User: The target is the ribosomal silencing factor RsfS.

Target sequence: MTVEQMVKVIYDAIDDKLGKDISIIKVGEVSSLCDYFVIATAGSQRQVKAIADNVEDELTKLEIESRGKEGYETQEWILLDFGDIMVHVFNEENRAYYNLEKMWKDAPYVDVDTLA

Starting nanobody, numbered sequentially along its chain: EVQLVESGGGLVQPGGSLRLSCAASGFYFMFSPLSWVRQAPGKGLEWIGRISFDGDTDYNPSLKSLVTISRDNSKNTLYLQMNSLRAEDTATYYCAKPKGPSADPSYDITEVAYWGQGTTVTVSS

Here is the predicted structure of the unmutated complex.
């Protein structure tokens, strides 16, 4: 499975749980941290967790486990690290406040429809 | 496991300067806000300041002219630079991490989930 195929699976898992403002950023163009960020917004802490859980569940079906995760204690910003892809699920307040896109503003956004 | 290990404390003369370090592991340092807190002998905890994951800082107004907080994400290290030290700055200095990222910048020590063991600074001639 390619990294781009994994991004699509993640995107669909977020969308299935009604995640909003889903952004795919090709951070690998400007950083060695990872290849992609996938960033989403949820309306509540409960929905933040539901999205993150579904992302993990869908990848587990493909025998892919996260290598790290944070934020489950507060459910205001959950981070899932899949190596080449980092997934960030925010509640609305944290999405606006932290603005991760600003730190990687030179990295291109990717349209999910262009991924294989 | 989250670990925070402070270092760089010691004896310093009044008017001197000192830089403390906090080595961090067990979490995604680059996405975490971090704080410095101190406790003078026989006193309560005093919040020094916080640095956000993107480097923005917020300081206790009474200490703002004396301290600078910085971070090096490539080394997973938080720093506290202290200048013009006085005897009243004698304390144990702790780095601290909240449970997770939060939108509410807060001076509330009760929001701290993880503490280091501390490093002791003594300001004396």
């Amino acid at each position: 499975m390619t990294v781009e195929q994994m991004v699509k699976v993640i995107y669909d898992a977020i969308d299935d749980k009604l995640g909003k403002d889903i952004s795919i950023i090709k951070v690998g163009e400007v950083s060695s941290l990872c290849d992609y960020f996938v960033i989403a917004t949820a309306g509540s802490q409960r929905q933040v967790k539901a999205i993150a859980d579904n992302v993990e569940d869908e990848l587990t079906k493909l025998e892919i486990e996260s290598r790290g995760k944070e934020g489950y204690e507060t459910q205001e910003w959950i981070l899932l690290d899949f190596g080449d892809i980092m997934v960030h699920v925010f509640n609305e307040e944290n999405r606006a406040y932290y603005n991760l896109e600003k730190m990687w503003k030179d990295a291109p956004y990717v349209d999910v429809d262009t991924l294989a | 496991e989250v670990q925070l290990v402070e270092s760089g404390g010691g004896l310093v003369q009044p008017g001197g300067s000192l830089r403390l370090s906090c080595a961090a592991s067990g979490f995604y340092f680059m996405f975490s806000p971090l704080s410095w807190v101190r406790q003078a002998p026989g006193k309560g905890l005093e919040w020094i300041g916080r640095i956000s994951f993107d480097g923005d800082t917020d300081y206790n107004p009474s200490l703002k002219s004396l301290v600078t907080i910085s971070r090096d994400n490539s080394k997973n290290t938080l720093y506290l630079q202290m200048n013009s030290l006085r005897a009243e700055d004698t304390a144990t200095y702790y780095c601290a991490k909240p449970k997770g990222p939060s939108a509410d910048p807060s001076y509330d020590i009760t929001e701290v989930a993880y503490w280091g063991q501390g490093t002791t600074v003594t300001v004396s001639s």

All structures and binding outcomes here are computer predictions, not measurements.

The first candidate changes the binder's F to W at position 53, S to F at position 102 and Y to H at position 114. What happens?

Advisor: These edits are expected to hurt, so the starting design remains the running best. In CDR2, binder F53 lies against target W77, Y98, L100 and M103, and the larger tryptophan trades W77 for W104. In CDR3, F102 gains contact with target E93, N94 and Y97, while H114 loses a faint touch on target E73. No single edit can be blamed.

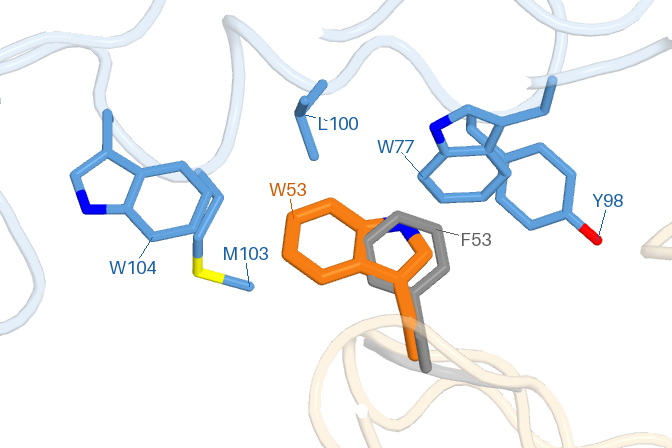
F to W at position 53 beside target W77, Y98, L100, M103 and W104, with the old side chain gray, the new orange and the target's residues blue. The close-ups each come from a single predicted structure, whose polar contacts are dashed; a bond that most other predictions lack is treated as absent in the text.

User: What about F to I at position 31, D to E at position 54 and S to R at position 102?

Advisor: The predicted effect is strongly negative. Binder F31, in CDR1, ordinarily fills a largely hydrophobic pocket of target F37, W77, L79, M86, H88, L100 and W104. Binder D54 meets target M103, and S102 grazes target E76. Isoleucine may underfill the pocket, but this candidate cannot be placed reliably, so its contacts are unknown.

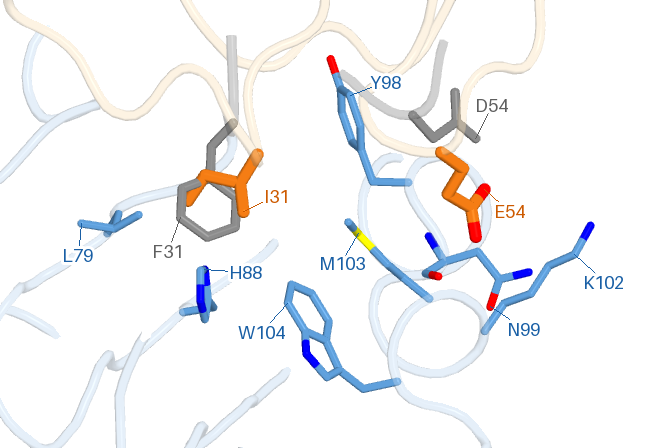
F to I at position 31 and D to E at position 54, with target L79, H88, M103 and W104.

User: And F to K at position 27 with D to M at position 54?

Advisor: This pair is predicted to destabilize the complex severely, leaving no dependable binding geometry. Binder F27, in CDR1, only brushes target E70, and D54, in CDR2, rests on target M103. Such modest contacts do not explain so large a loss.

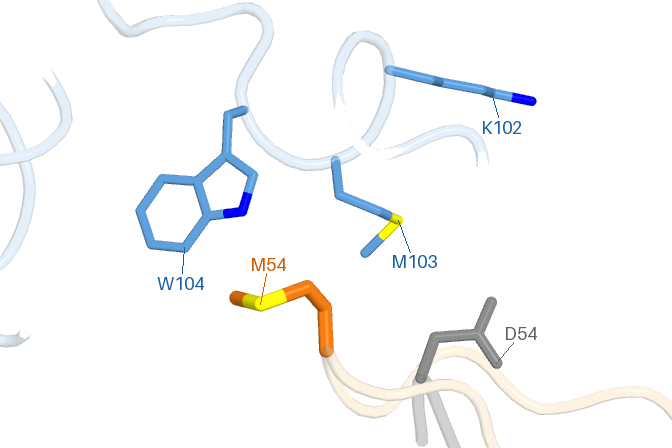
D to M at position 54, near target K102, M103 and W104.

User: How about F to N at position 27, F to W at position 31 and A to T at position 103?

Advisor: They are expected to hurt badly, and the binder's placement becomes uncertain. Binder F27 and A103 have only marginal contacts, with target E70 and N94 respectively. Tryptophan may be too bulky for the pocket around binder F31, though the accompanying edits leave that unproven.

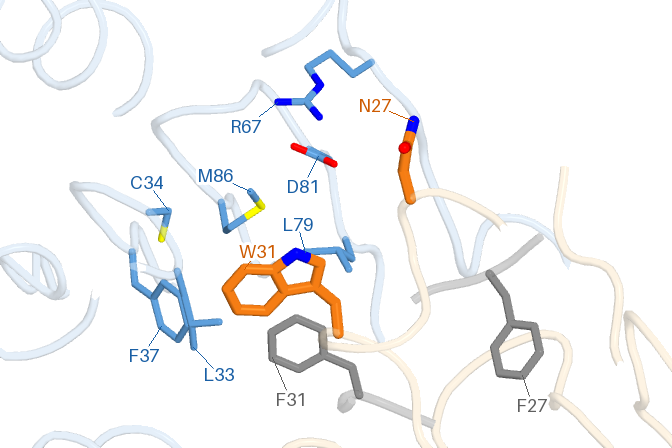
F to W at position 31 and F to N at position 27, with target L33, F37, L79 and M86.

User: What do Y to W at position 28 and A to G at position 103 do?

Advisor: Together they are predicted to be harmful. Binder Y28, in CDR1, lies along target G68, E70, L79, D81 and M86, hydrogen bonding to D81 and, through its backbone, to E70. Tryptophan keeps contact with L79, D81 and M86 but loses both bonds, which plausibly accounts for the decline. Binder G103 gives up a light touch on target N94.

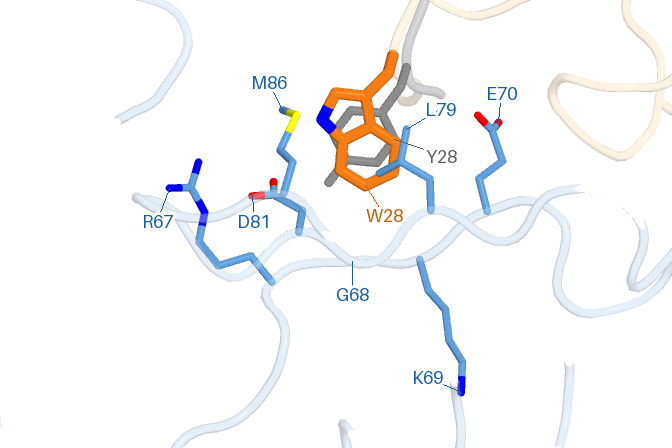
Y to W at position 28, among target G68, E70, L79, D81 and M86.

User: And Y to L at position 28 with S to D at position 102?

Advisor: The predicted effect is negative, with no trustworthy structure to inspect. Leucine lacks the hydroxyl that tyrosine offers target D81, and aspartate puts a negative charge where serine skims the acidic target E76. Either could contribute.

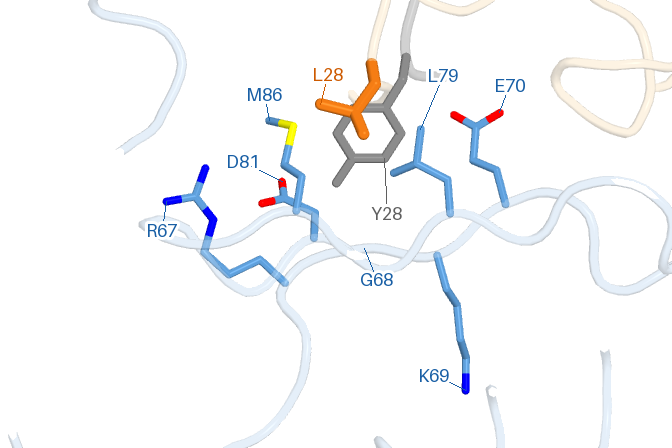
Y to L at position 28, with target G68, E70, L79, D81 and M86.

User: What about S to G at position 102 alone?

Advisor: It is predicted to be harmless but brings no gain, so it is not kept. Serine grazes target E76, while glycine grazes E76, W77, N94 and Y98. The serine side chain seems to contribute little.

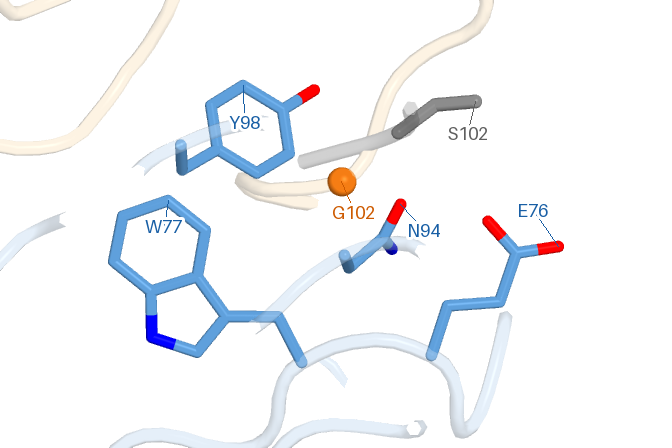
S to G at position 102, near target E76, W77, N94 and Y98.

User: How does F to R at position 53 fare with A to R at position 103?

Advisor: This candidate is expected to hurt. Binder R53 hydrogen bonds to the backbone of target Y98 but loses W77 and L100, and binder D54 leaves target M103. Binder R103 gains salt bridges to target E76 and E93 and hydrogen bonds to N94 and Y98. The new polar links may not repay the lost hydrophobic burial.

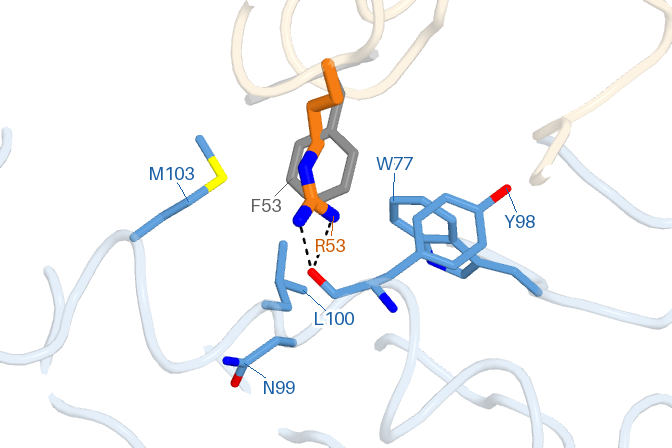
F to R at position 53, beside target W77, Y98, L100 and M103.

User: What about M to I at position 30 and F to I at position 53?

Advisor: The pair is predicted to stabilize the complex, and it becomes the running best. In CDR1, I30 keeps methionine's contact with target L33 but drops W104. Binder I53 holds target W77, Y98 and M103 without reaching L100, and binder F31 gains target L33. Compact branched side chains may seat better here, although neither edit can take sole credit.

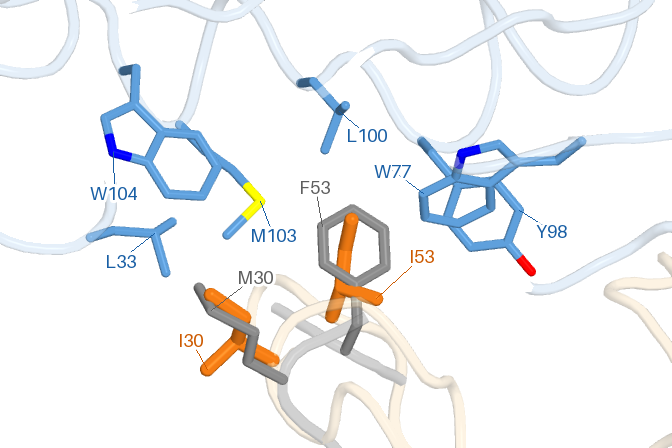
F to I at position 53 and M to I at position 30, with target L33, W77, Y98, M103 and W104.

User: On that design, what follows from S to A at position 32, P to T at position 33 and P to G at position 105?

Advisor: They are predicted to be harmful and are dropped. Binder P33, in CDR1, sits against target Y98, which threonine hardly reaches. Binder positions 32 and 105 make no lasting contact before or after. Weaker packing or looser loops without the prolines could be responsible.

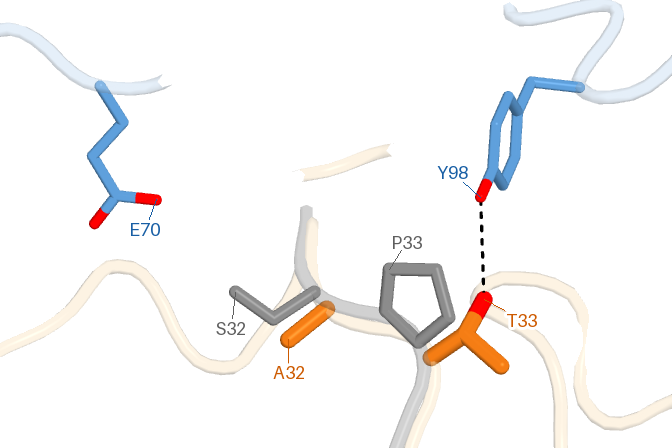
P to T at position 33 and S to A at position 32, with target E70 and Y98.

User: And Y to K at position 28 with P to I at position 33?

Advisor: These are expected to hurt greatly. Lysine keeps the backbone bond to target E70 and forms a salt bridge with D81, but no longer lies against G68 and E70. Isoleucine meets target Y98 as proline does. A charge pair may be a poor substitute for the tyrosine ring, though losing proline could also matter.

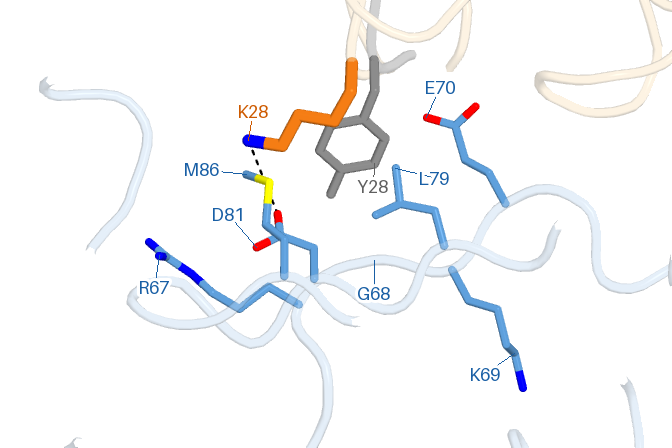
Y to K at position 28, among target G68, E70, L79, D81 and M86.

User: What about S to A at position 32, S to Q at position 52 and S to G at position 102?

Advisor: The predicted effect is positive, and all three enter the running best. In CDR2, S52 only skims target Y97 and Y98, whereas the longer glutamine rests against Y97 and hydrogen bonds to it. Binder A32 makes no stable contact, and G102 remains marginal. Binder P101 trades target Y98 for E70, and binder F31 loses target L33 and L100. The new bond is a plausible cause, but this candidate does not isolate it.

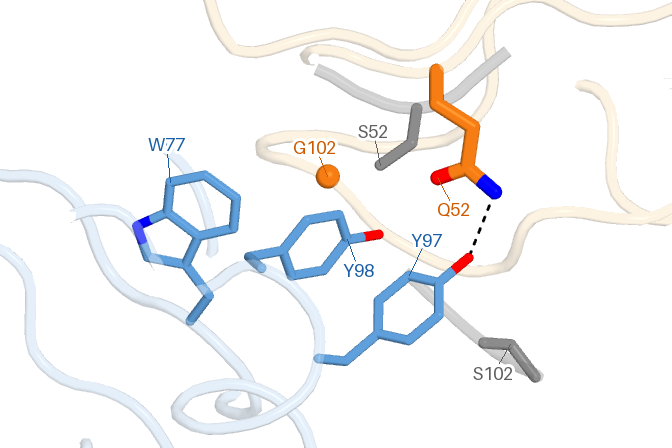
S to Q at position 52 and S to G at position 102, with target W77, Y97 and Y98.

User: What does I to F at position 53, restoring the starting residue, do?

Advisor: It is predicted to destabilize the complex sharply. Phenylalanine keeps target W77, Y98 and M103 and adds L100. Binder F31 also regains target L100, and binder K99 forms a salt bridge with target E73. These gains do not explain the loss, but the lone edit shows that isoleucine is favored in this design.

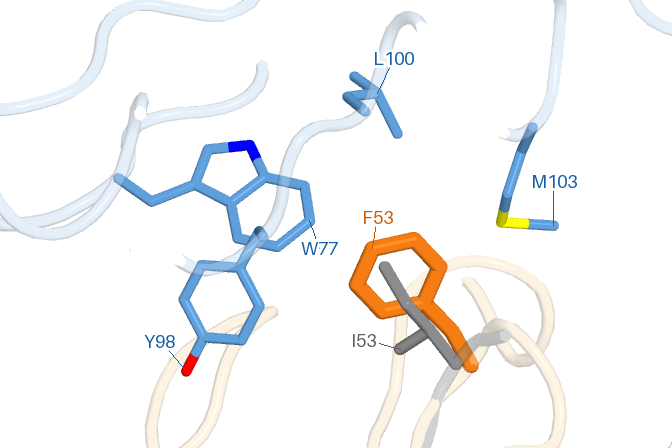
I to F at position 53, beside target W77, Y98, L100 and M103.

User: And P to F at position 105?

Advisor: The predicted effect is neutral, so proline stays. Neither residue at this CDR3 position engages the target consistently, which probably explains the tolerance.

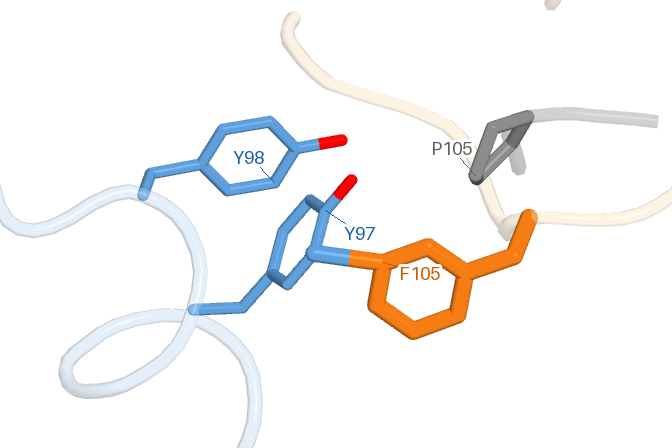
P to F at position 105, with target Y97 and Y98.

User: How about Q to V at position 52?

Advisor: That edit is predicted to be very harmful. Valine still touches target Y97, but its side chain cannot hydrogen bond, and renewed contact between binder F31 and target L100 does not compensate. This suggests that glutamine's reach and polar tip matter more than contact alone.

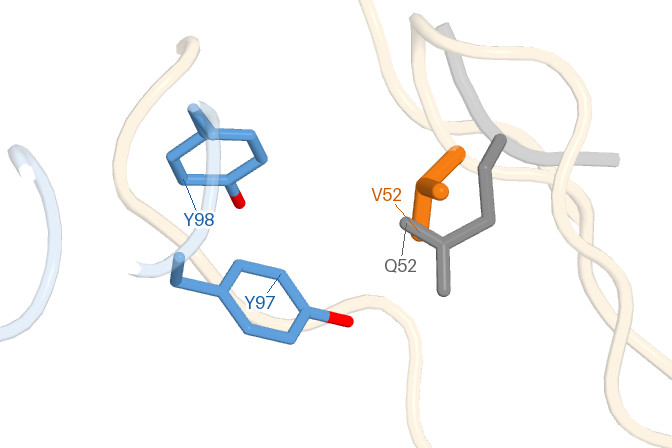
Q to V at position 52, beside target Y97 and Y98.

User: What happens with I to M at position 53 and P to F at position 101?

Advisor: The combination is expected to hurt. Methionine adds target L100. In CDR3, F101 keeps proline's contacts with target E70 and W77, adding G71, L79 and a backbone hydrogen bond to Y98. Binder K97 also forms a salt bridge with target E70. The richer contacts leave the result unexplained, though replacing two constrained residues with flexible ones may carry a cost.

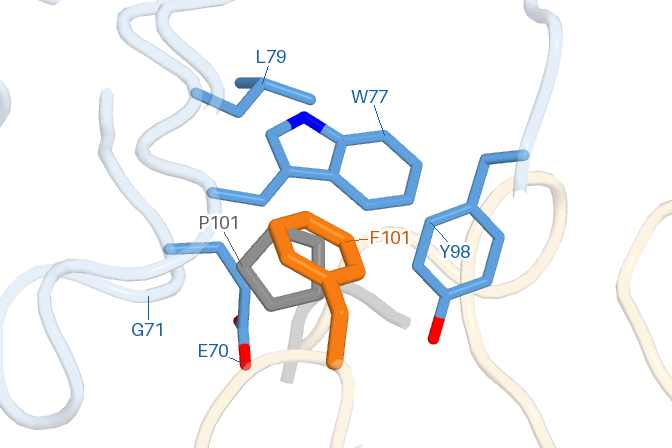
P to F at position 101, among target E70, G71, W77, L79 and Y98.

User: And A to G at position 103 alone?

Advisor: It is predicted to be helpful and joins the running best. Both alanine and glycine hydrogen bond through their backbone to target Y98, so the contacts offer no explanation. Glycine may let CDR3 hold that bond with less strain. Its earlier appearance was in a different design and alongside an edit to binder Y28, which may have masked any benefit.

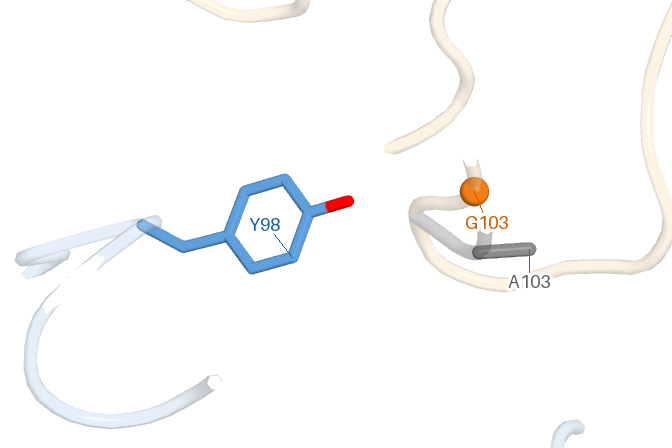
A to G at position 103, beside target Y98.

User: What about G to T at position 102, G to L at position 103 and A to S at position 113?

Advisor: A large negative effect is predicted, so none is kept. Binder T102 loses light contact with target W77 and Y98, and L103 loses the bond to Y98. Elsewhere in CDR3, K99, G100 and P101 lose their links to target T74, G71 and E70 respectively. Binder S113 gains a hydrogen bond to target E73, and binder P33 and P101 settle against target Y98. Larger residues replacing the glycines may force the loop into a less suitable shape.

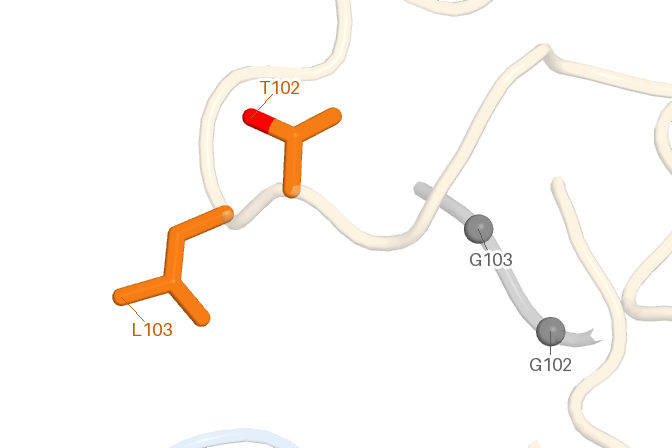
G to L at position 103 and G to T at position 102, with the old binder overlaid on the new pose and no target residue near enough to draw.

User: Which design is best overall, and what does this target want from a binder?

Advisor: The best design is: EVQLVESGGGLVQPGGSLRLSCAASGFYFIFAPLSWVRQAPGKGLEWIGRIQIDGDTDYNPSLKSLVTISRDNSKNTLYLQMNSLRAEDTATYYCAKPKGPGGDPSYDITEVAYWGQGTTVTVSS

It carries I30, A32, Q52, I53, G102 and G103. Together these edits are predicted to stabilize the complex greatly relative to the start, and the interface is modelled with confidence.

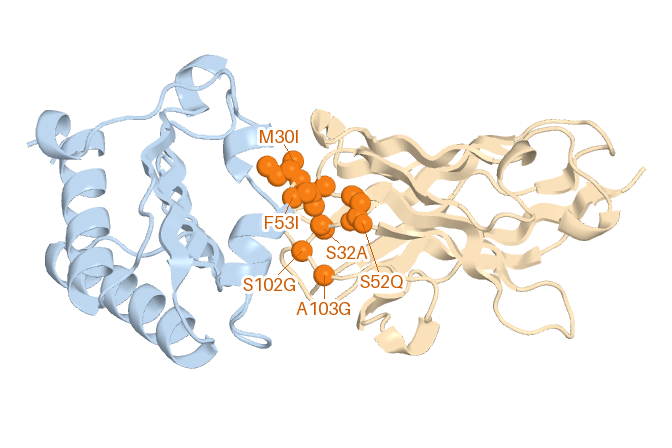
The whole final complex, with the target pale blue, the binder pale orange and side chains that differ from the start as orange spheres.

The predictions favor two aromatic anchors in CDR1: Y28, hydrogen bonded to target E70 and D81, and F31, in the pocket of target F37, W77, L79, M86, H88 and W104. Every candidate replacing either fares worse, though always with other edits present. In CDR2, they favor glutamine at 52 to bond with target Y97 and a compact, branched hydrophobe at 53 against target W77, Y98 and M103, with binder D54 alongside. In CDR3, they favor K99 against target E73 and T74, P101 against target E70 and W77, and glycines at 100 and 103 whose backbones bond to target G71 and Y98.

They disfavor larger or charged residues at binder position 53, losing the polar side chain at 52, and adding bulk at 102 and 103 together. Extra contacts and salt bridges alone are a poor guide to stronger predicted binding.